User: My target is the cryptic polo box 1 domain of the kinase PLK4 from Nematostella vectensis, and my binder is an antibody Fv. How does the starting design sit?

Target: SLGELTEPLNAERLRPIRQKTRNAVVSITDEAEVCLEFLQQKGGQSIVTEVIRIASNGMKISVYQPSEAEKVLGSEPPLPPSAGNGSYLFPSLPSKYWKKYKYAAKFVQLVRKL

Starting design: VH: QVQLVQSGAEVKKPGASVKVSCKASGYTFTNFYIHWVRQAPGQGLEWIGYIRPRRGRTYYNQKFKNRVTMTRDTSTSTAYMELSRLRSEDTAVYYCARETLTPEMSQLILDIWGQGTTLTVSS VL: DIQMTQSPSSLSASVGDRVTITCKASQSVTNEFGNYLNWYQQKPGKAPKLLIYAASNLQSGVPSRFSGSGSGTDFTLTISPVQAEDFATYYCQQNLNGIYTFGAGTKLELK

Modelled complex:
């Protein structure tokens, strides 16, 4: 748990990057958003089951399950569906997402040192 | 089922331009980058650059930056590469290829290639 | 820019032989996320086909007689035993930082 995170992450001006970790793909997009794509293996393919998309200033967080057309792992994070998205502001982020947000914040700090 | 199909062979004179097309099918076009790679007769592979179809953003090898333009049409799932001010040295087979991440490793690969488009530049 | 040097430029082999092709990068293509080094096979008149990704992983459908190894700047592709369908040109390719560089290729010919 990360009860000490007092400021939102900031990915502004970072170059785009896309890296697979053990169970997720972590990206910084052209718009400097930070995306976590959580994976499941099905039939030899990686399928994206959940996306957490964080605005470049760290304040707005979107959580969604990709549509069928978007779930096959590719070069871009899946686009959100038209409905069923969670949308949160940093101070109101549900605790079930804190660990994932903290991971994204650490990734941003790592990328900034490169 | 997943494939990239390129336009046919071209014969051009020096100074002209060529526009090669690459039509994608069997997958969500806007979710995968398209790269262009060429191969002169008897020579190796040379990377030209890529386009990100979702927003049309491009990155070009500096060697080609002033002569290449990559575009796409998302409604037809087609990528294009235009090369201008052609020279005899531009005679080559031009390939498009789809970029993806591997499921086991965080590495970028070119997993699907088009059949190639032969360009001949001669006077 | 990272230059990729392949050796040898060509070699002759018989069916059943063990061959090794090397690829050397001008600077490391390895970081904490892995090896940014891939191998492709190309037969005359055909598009390249991915064989090995991330230095050592076989692409789906590639026979186990192909293997890759290495890290940092030094990488190898091994074919053992060579089969008749393996006579082709082999390219290494790095893509650290999203910039792609191919080696000049190694042509494997029937002895």
């Amino acid at each position: 748990s990360l009860g000490e995170l007092t400021e939102p992450l900031n990915a502004e001006r970072l170059r785009p990057i896309r890296q697979k970790t053990r169970n997720a793909v972590v990206s910084i997009t052209d718009e400097a958003e930070v995306c976590l794509e959580f994976l499941q293996q099905k039939g030899g393919q990686s399928i994206v089951t959940e996306v957490i998309r964080i605005a470049s200033n760290g304040m707005k967080i979107s959580v969604y399950q990709p549509s069928e057309a978007e779930k096959v792992l590719g070069s871009e994070p899946p686009l959100p569906p038209s409905a069923g998205n969670g949308s949160y502001l940093f101070p109101s982020l549900p605790s079930k997402y804190w660990k994932k947000y903290k991971y994204a914040a650490k990734f941003v700090q790592l990328v900034r040192k490169l | 089922q997943v494939q990239l199909v390129q336009s046919g062979a071209e014969v051009k004179k020096p100074g002209a331009s060529v526009k090669v097309s690459c039509k994608a099918s069997g997958y969500t076009f806007t979710n995968f980058y398209i790269h262009w790679v060429r191969q002169a007769p008897g020579q190796g592979l040379e990377w030209i650059g890529y386009i990100r179809p979702r927003r049309g953003r491009t990155y070009y090898n500096q060697k080609f930056k002033n002569r290449v333009t990559m575009t796409r049409d998302t409604s037809t799932s087609t990528a294009y590469m235009e090369l201008s001010r052609l020279r005899s040295e531009d005679t080559a087979v031009y390939y498009c290829a789809r970029e993806t991440l591997t499921p086991e490793m965080s590495q970028l690969i070119l997993d699907i290639w088009g059949q190639g488009t032969t360009l001949t530049v001669s006077s | 820019d990272i230059q990729m040097t392949q050796s040898p430029s060509s070699l002759s082999a018989s069916v059943g032989d063990r061959v090794t092709i090397t690829c050397k990068a001008s600077q490391s293509v390895t970081n904490e996320f892995g090896n940014y080094l891939n191998w492709y096979q190309q037969k005359p008149g055909k598009a390249p086909k991915l064989l090995i990704y991330a230095a050592s992983n076989l692409q789906s459908g590639v026979p186990s007689r192909f293997s890759g190894s290495g890290s940092g700047t030094d990488f190898t592709l091994t074919i053992s035993p060579v089969q008749a369908e393996d006579f082709a040109t082999y390219y290494c390719q790095q893509n650290l930082n999203g910039i792609y560089t191919f080696g000049a290729g190694t042509k494997l010919e029937l002895k």

Model: Mostly through VH. Its CDR-H1 lies along the target from Ala69 to Glu76, and its CDR-H2 arginines pair with target Asp30, Glu31, Glu70 and Glu76. CDR-H3 meets the target strands at Arg18 to Lys20 and Val25, while VL Phe33 rests on target Gln19.

Numbering is sequential along each chain, not an antibody scheme. Structures and outcomes alike are computed, with no assay behind them.

User: Is VH Thr28Ile with Leu101Asp favourable or unfavourable for binding?

Model: Strongly unfavourable, by prediction. VH Thr28 originally hydrogen-bonds to the backbone of target Ala69, and VH Leu101 lies against target Arg18 and Val25. The candidate has no reliable placement. Losing a hydroxyl or putting a charge beside valine could each be costly. The start remains the incumbent, the best design so far.

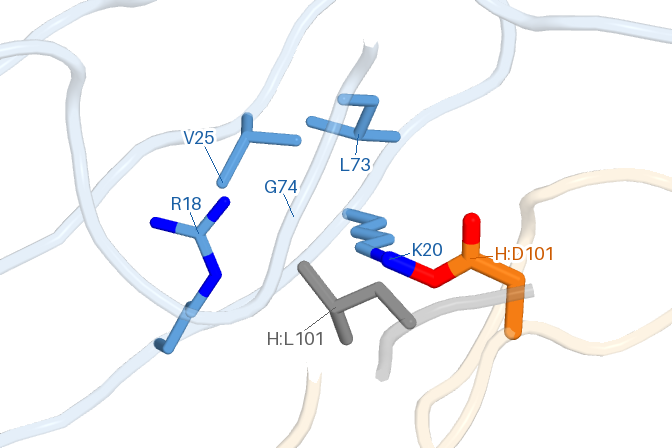
VH Leu101Asp near target Arg18, Lys20 and Val25, with the old side chain gray, the new one orange and target residues blue. In every panel, a dashed line is a polar contact in that particular model; the discussion ignores those that don't recur across predictions.

User: I only have budget for candidates that improve binding. Does VH Tyr33Asp with Leu101Tyr qualify?

Model: It doesn't; predicted binding falls steeply, and the pose becomes uncertain. VH Tyr33 normally sits against target Ser75 and Glu76, where aspartate may be repelled. Tyrosine may also fit poorly in the space of VH Leu101.

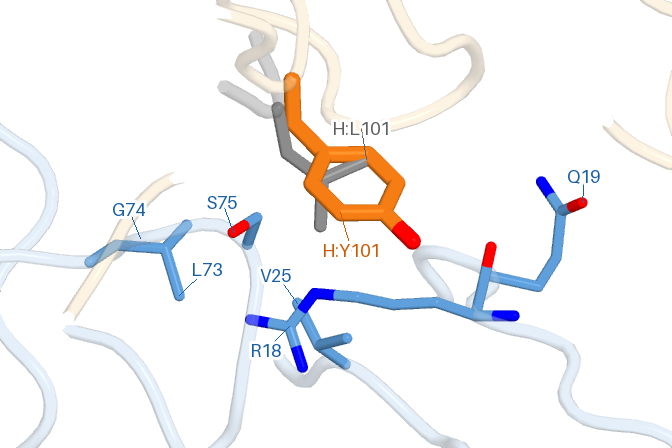
VH Leu101Tyr near target Arg18, Val25 and Leu73.

User: Tell me whether VH Thr100Val affects binding.

Model: It seems to: modelled binding weakens greatly. The threonine only grazes target Leu73 to Ser75, so its contacts don't explain why the valine candidate finds no convincing pose. The side chains are similar in size, which suggests the hydroxyl matters, perhaps for loop shape.

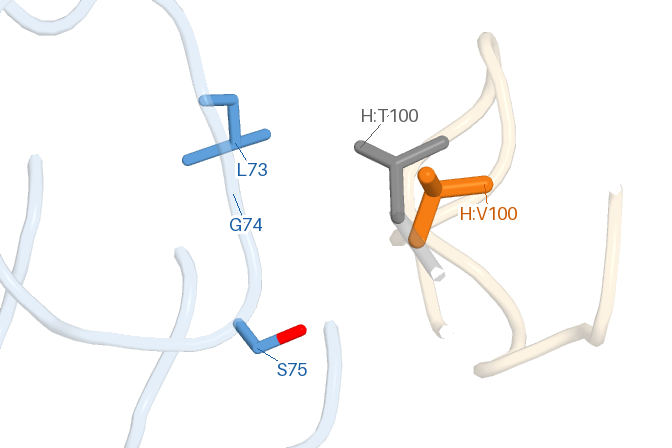
VH Thr100Val beside target Leu73, Gly74 and Ser75.

User: Are VH Asn31Ser, Arg54Gly and Arg55Lys together favourable or unfavourable?

Model: Very unfavourable in the prediction. In the incumbent, VH Asn31 hydrogen-bonds to target Glu70, VH Arg54 forms a salt bridge with it, and VH Arg55 pairs with target Glu31. No trustworthy new pose emerges. Glycine cannot replace arginine's charge or its packing against target Glu76 and Leu79, though any of the three changes could contribute.

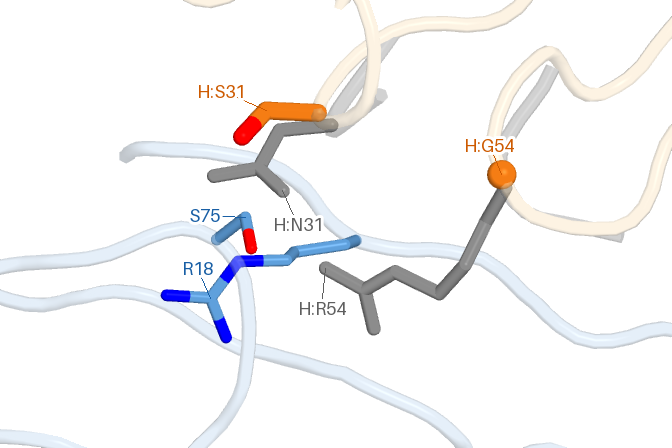
VH Asn31Ser and Arg54Gly with target Arg18 and Ser75, the old binder laid onto the new pose.

User: Does VL Tyr36His qualify for my budget?

Model: It qualifies; predicted binding goes up, and this becomes the incumbent. Neither side chain at this CDR-L1 position touches the target consistently, but VH Pro103 gains contact with target Ser46. The benefit may be indirect, through the way CDR-H3 sits.

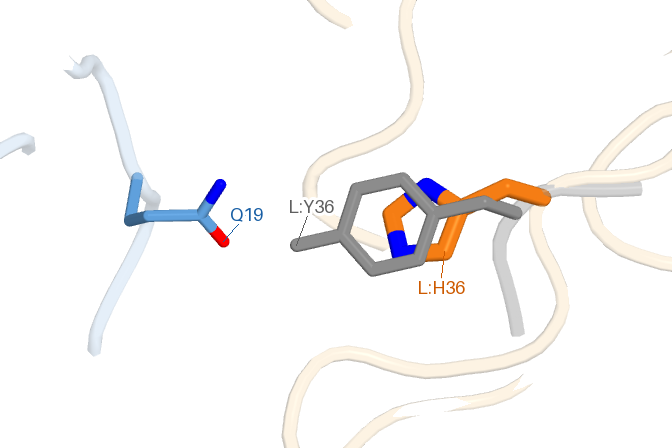
VL Tyr36His with target Gln19.

User: Does VH Asn31Thr with Ser106Asn affect binding?

Model: It seems to: computed binding is far weaker, so the incumbent stays. VH Asn31 hydrogen-bonds to target Glu70, and VH Ser106 to target Gln19 and the Lys20 backbone. The candidate cannot be placed with confidence. Both replacements are polar, so their shape or reach may be the trouble.

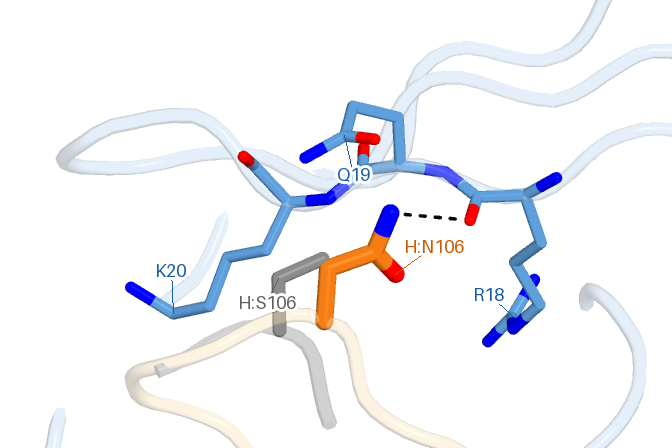
VH Ser106Asn beside target Arg18, Gln19 and Lys20.

User: State whether combining VH Thr102Gly, Met105Glu and Gln107Pro is favourable or unfavourable.

Model: Favourable, as modelled, and all three carry forward. None of the old residues has a lasting target contact. Now the VH Gly102 backbone hydrogen-bonds to target Lys20, while VH Glu105 lies against target Thr21 and Arg22, forming a salt bridge and a hydrogen bond with the latter. VH Pro107 makes no consistent contact, and VH Ser106 loses its bond to target Gln19. Glycine and proline may reshape the loop while glutamate suits the basic patch, but no change is isolated.

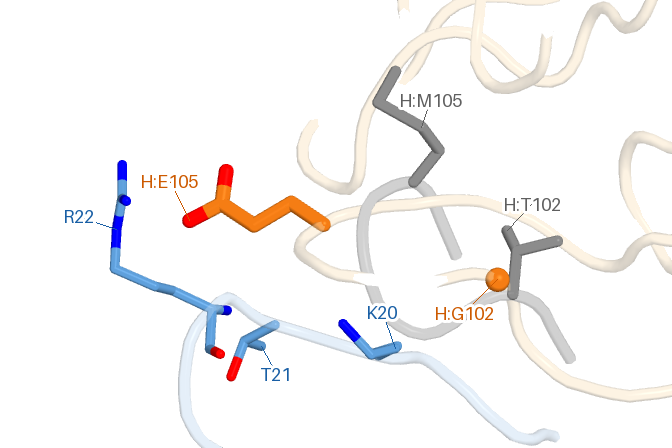
VH Met105Glu and Thr102Gly with target Lys20, Thr21 and Arg22.

User: Does VH Glu99Asp with Pro103Asp earn a place in the budget?

Model: It does; expected binding rises, making this the incumbent. VH Asp99 keeps the glutamate's backbone hydrogen bond to target Ser75. VH Asp103 bonds through its backbone to target Lys20, which proline only brushes. Elsewhere, VH Tyr59 gains a hydrogen bond to target Asp30, while bonds to target Ala69 and Leu73 go. Replacing proline may let the loop settle differently, though credit belongs to the pair.

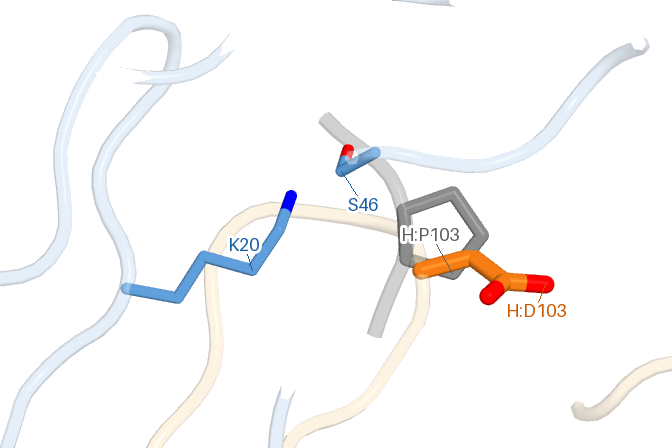
VH Pro103Asp with target Lys20 and Ser46.

User: Tell me whether VH Tyr33Asn, Asp99Tyr and Thr100Leu together affect binding.

Model: They seem to: predicted binding weakens sharply. VH Asn33 still meets target Ser75 but lacks the ring's contact with target Glu76. VH Tyr99 leans on target Ser75 without the earlier hydrogen bond, and VH Leu100, like threonine, hardly reaches the target. VH Leu101 also leaves target Arg18. The fit around target Ser75 appears easily disturbed.

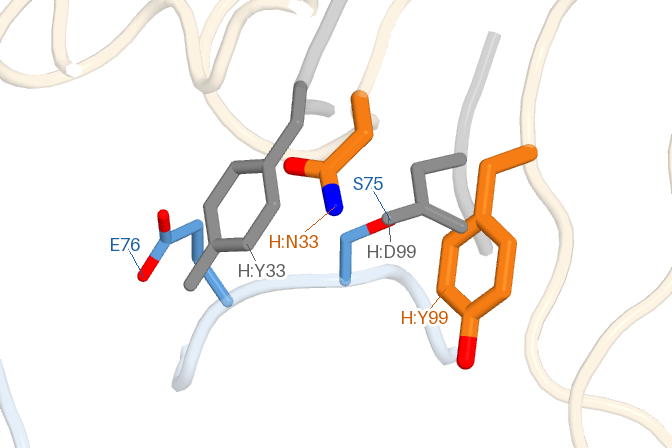
VH Tyr33Asn and Asp99Tyr beside target Ser75 and Glu76.

User: Is VH Thr100Ile with Asp103Val and Glu105Thr favourable or unfavourable?

Model: Probably unfavourable, though the prediction leaves doubt; the incumbent stays. VH Val103 makes a backbone bond with target Arg18 in place of the bond to Lys20. VH Thr105 lies on target Arg15 and Pro16 instead of Thr21 and Arg22, and VH position 100 remains peripheral. With two fewer acids, the loop seems to shift along the strand.

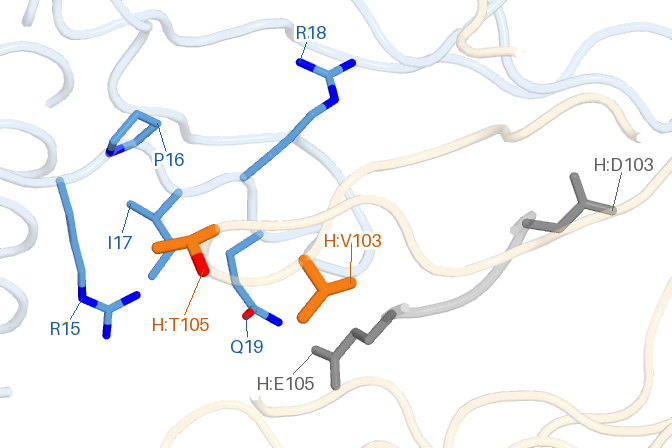
VH Glu105Thr and Asp103Val with target Arg15 to Gln19, the old binder laid onto the new pose.

User: Does VH Thr28Arg with Arg52Lys and Pro107Thr qualify for the budget?

Model: It doesn't; modelled binding goes down. VH Arg28 adds a salt bridge to target Glu70 from a position idle in the incumbent. However, VH Lys52 pairs only with target Asp30, where arginine spans Asp30 and Glu76, and VH Thr107 loses proline's faint contacts. Arginine's broad, forked tip may suit that gap better, though the changes aren't separated.

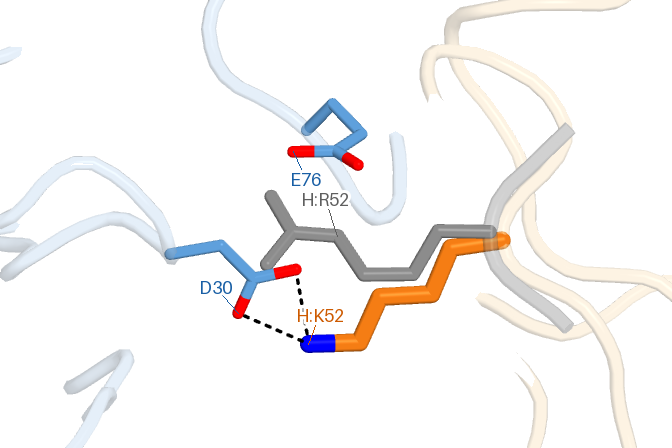
VH Arg52Lys with target Asp30 and Glu76.

User: Does VH Ser106Asn alone affect binding?

Model: It seems to: predicted binding weakens. Serine shares a backbone hydrogen bond with target Lys20, which asparagine scarcely touches. A new salt bridge from VH Asp103 to that lysine comes with lost contacts at target Asp30 and Ser75. A small side chain may let the backbones approach.

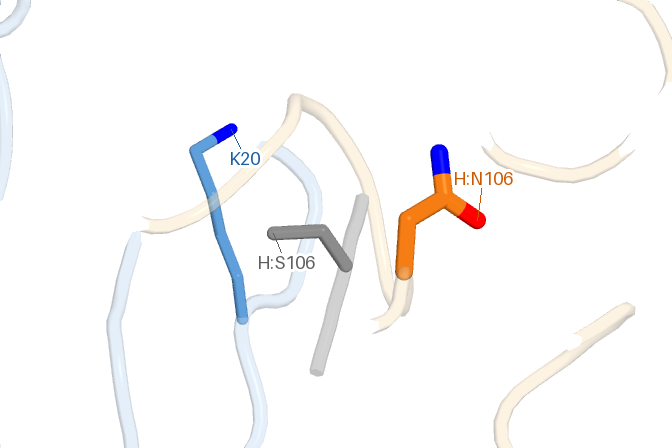
VH Ser106Asn beside target Lys20.

User: State whether VH Tyr33Asp with Glu105Thr and Ser106Asn is favourable or unfavourable.

Model: Heavily unfavourable, as computed, with no dependable pose. In the incumbent, these positions hold target Ser75 and Glu76, Thr21 and Arg22, and Lys20, respectively. VH Ser106Asn already hurts alone, and an acid near target Glu76 plausibly adds to the damage.

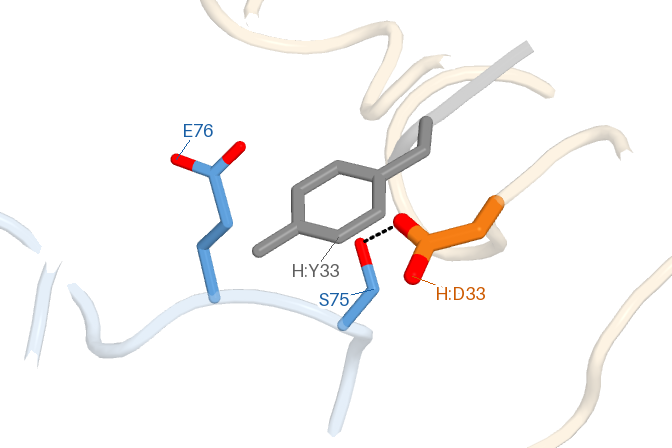
VH Tyr33Asp beside target Ser75 and Glu76.

User: Is VH Asn31Ser with Phe32Tyr worth my budget?

Model: It isn't; expected binding drops. VH Ser31 keeps the backbone bonds with target Ser75 and Glu76 but loses the hydrogen bond to target Glu70. VH Tyr32 covers target Gly74 as phenylalanine does. Serine may be too short, although a cost from tyrosine cannot be excluded.

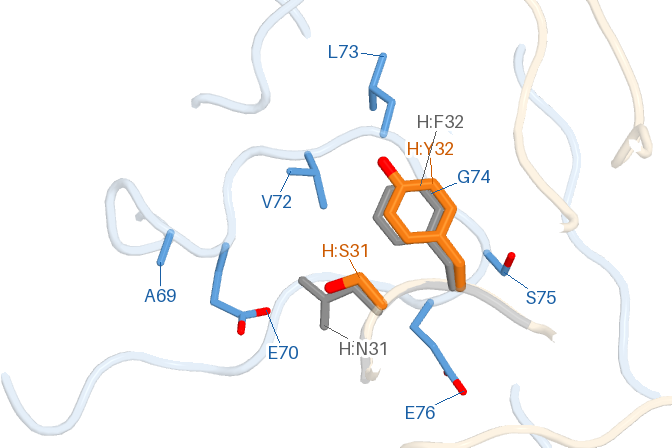
VH Asn31Ser and Phe32Tyr with target Glu70, Gly74, Ser75 and Glu76.

User: Which design is best overall?

Model: The incumbent carrying VL Tyr36His and VH Glu99Asp, Thr102Gly, Pro103Asp, Met105Glu and Gln107Pro. It is predicted to bind far better than the start, with a confidently modelled interface.

Final design: VH: QVQLVQSGAEVKKPGASVKVSCKASGYTFTNFYIHWVRQAPGQGLEWIGYIRPRRGRTYYNQKFKNRVTMTRDTSTSTAYMELSRLRSEDTAVYYCARDTLGDEESPLILDIWGQGTTLTVSS VL: DIQMTQSPSSLSASVGDRVTITCKASQSVTNEFGNHLNWYQQKPGKAPKLLIYAASNLQSGVPSRFSGSGSGTDFTLTISPVQAEDFATYYCQQNLNGIYTFGAGTKLELK

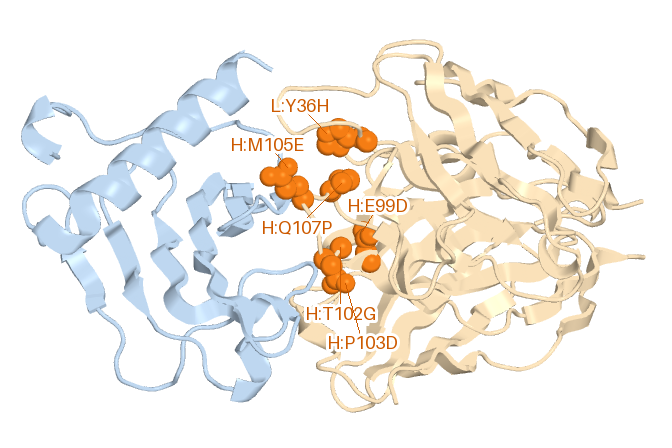
The whole final complex, with the target pale blue, the binder pale orange and side chains that differ from the start as orange spheres.

User: What does this target want from a binder?

Model: The predictions favour arginines at VH 52, 55 and 57 facing the target's acidic Asp30, Glu31 and Glu76, with VH Arg54 against target Glu76 and Leu79. Nearby, they favour VH Asn31 reaching target Glu70, and the rings of VH Phe32 and Tyr33 over target Gly74 to Glu76.

In CDR-H3, they favour a hydrophobic VH Leu101 on the target strands, small residues at VH 102 and 106, and acids at VH 103 and 105 near target Lys20 and Arg22, with backbone hydrogen bonds holding that lysine. VL Phe33 supplies a ring against target Ile17, Phe107, Leu110 and Val111, although no candidate tests it.

The clearest changes to avoid are VH Thr100Val and Ser106Asn, each unfavourable alone. Combined changes also argue, less directly, against replacing VH Asn31, Tyr33 or Leu101, or shortening the CDR-H2 arginines.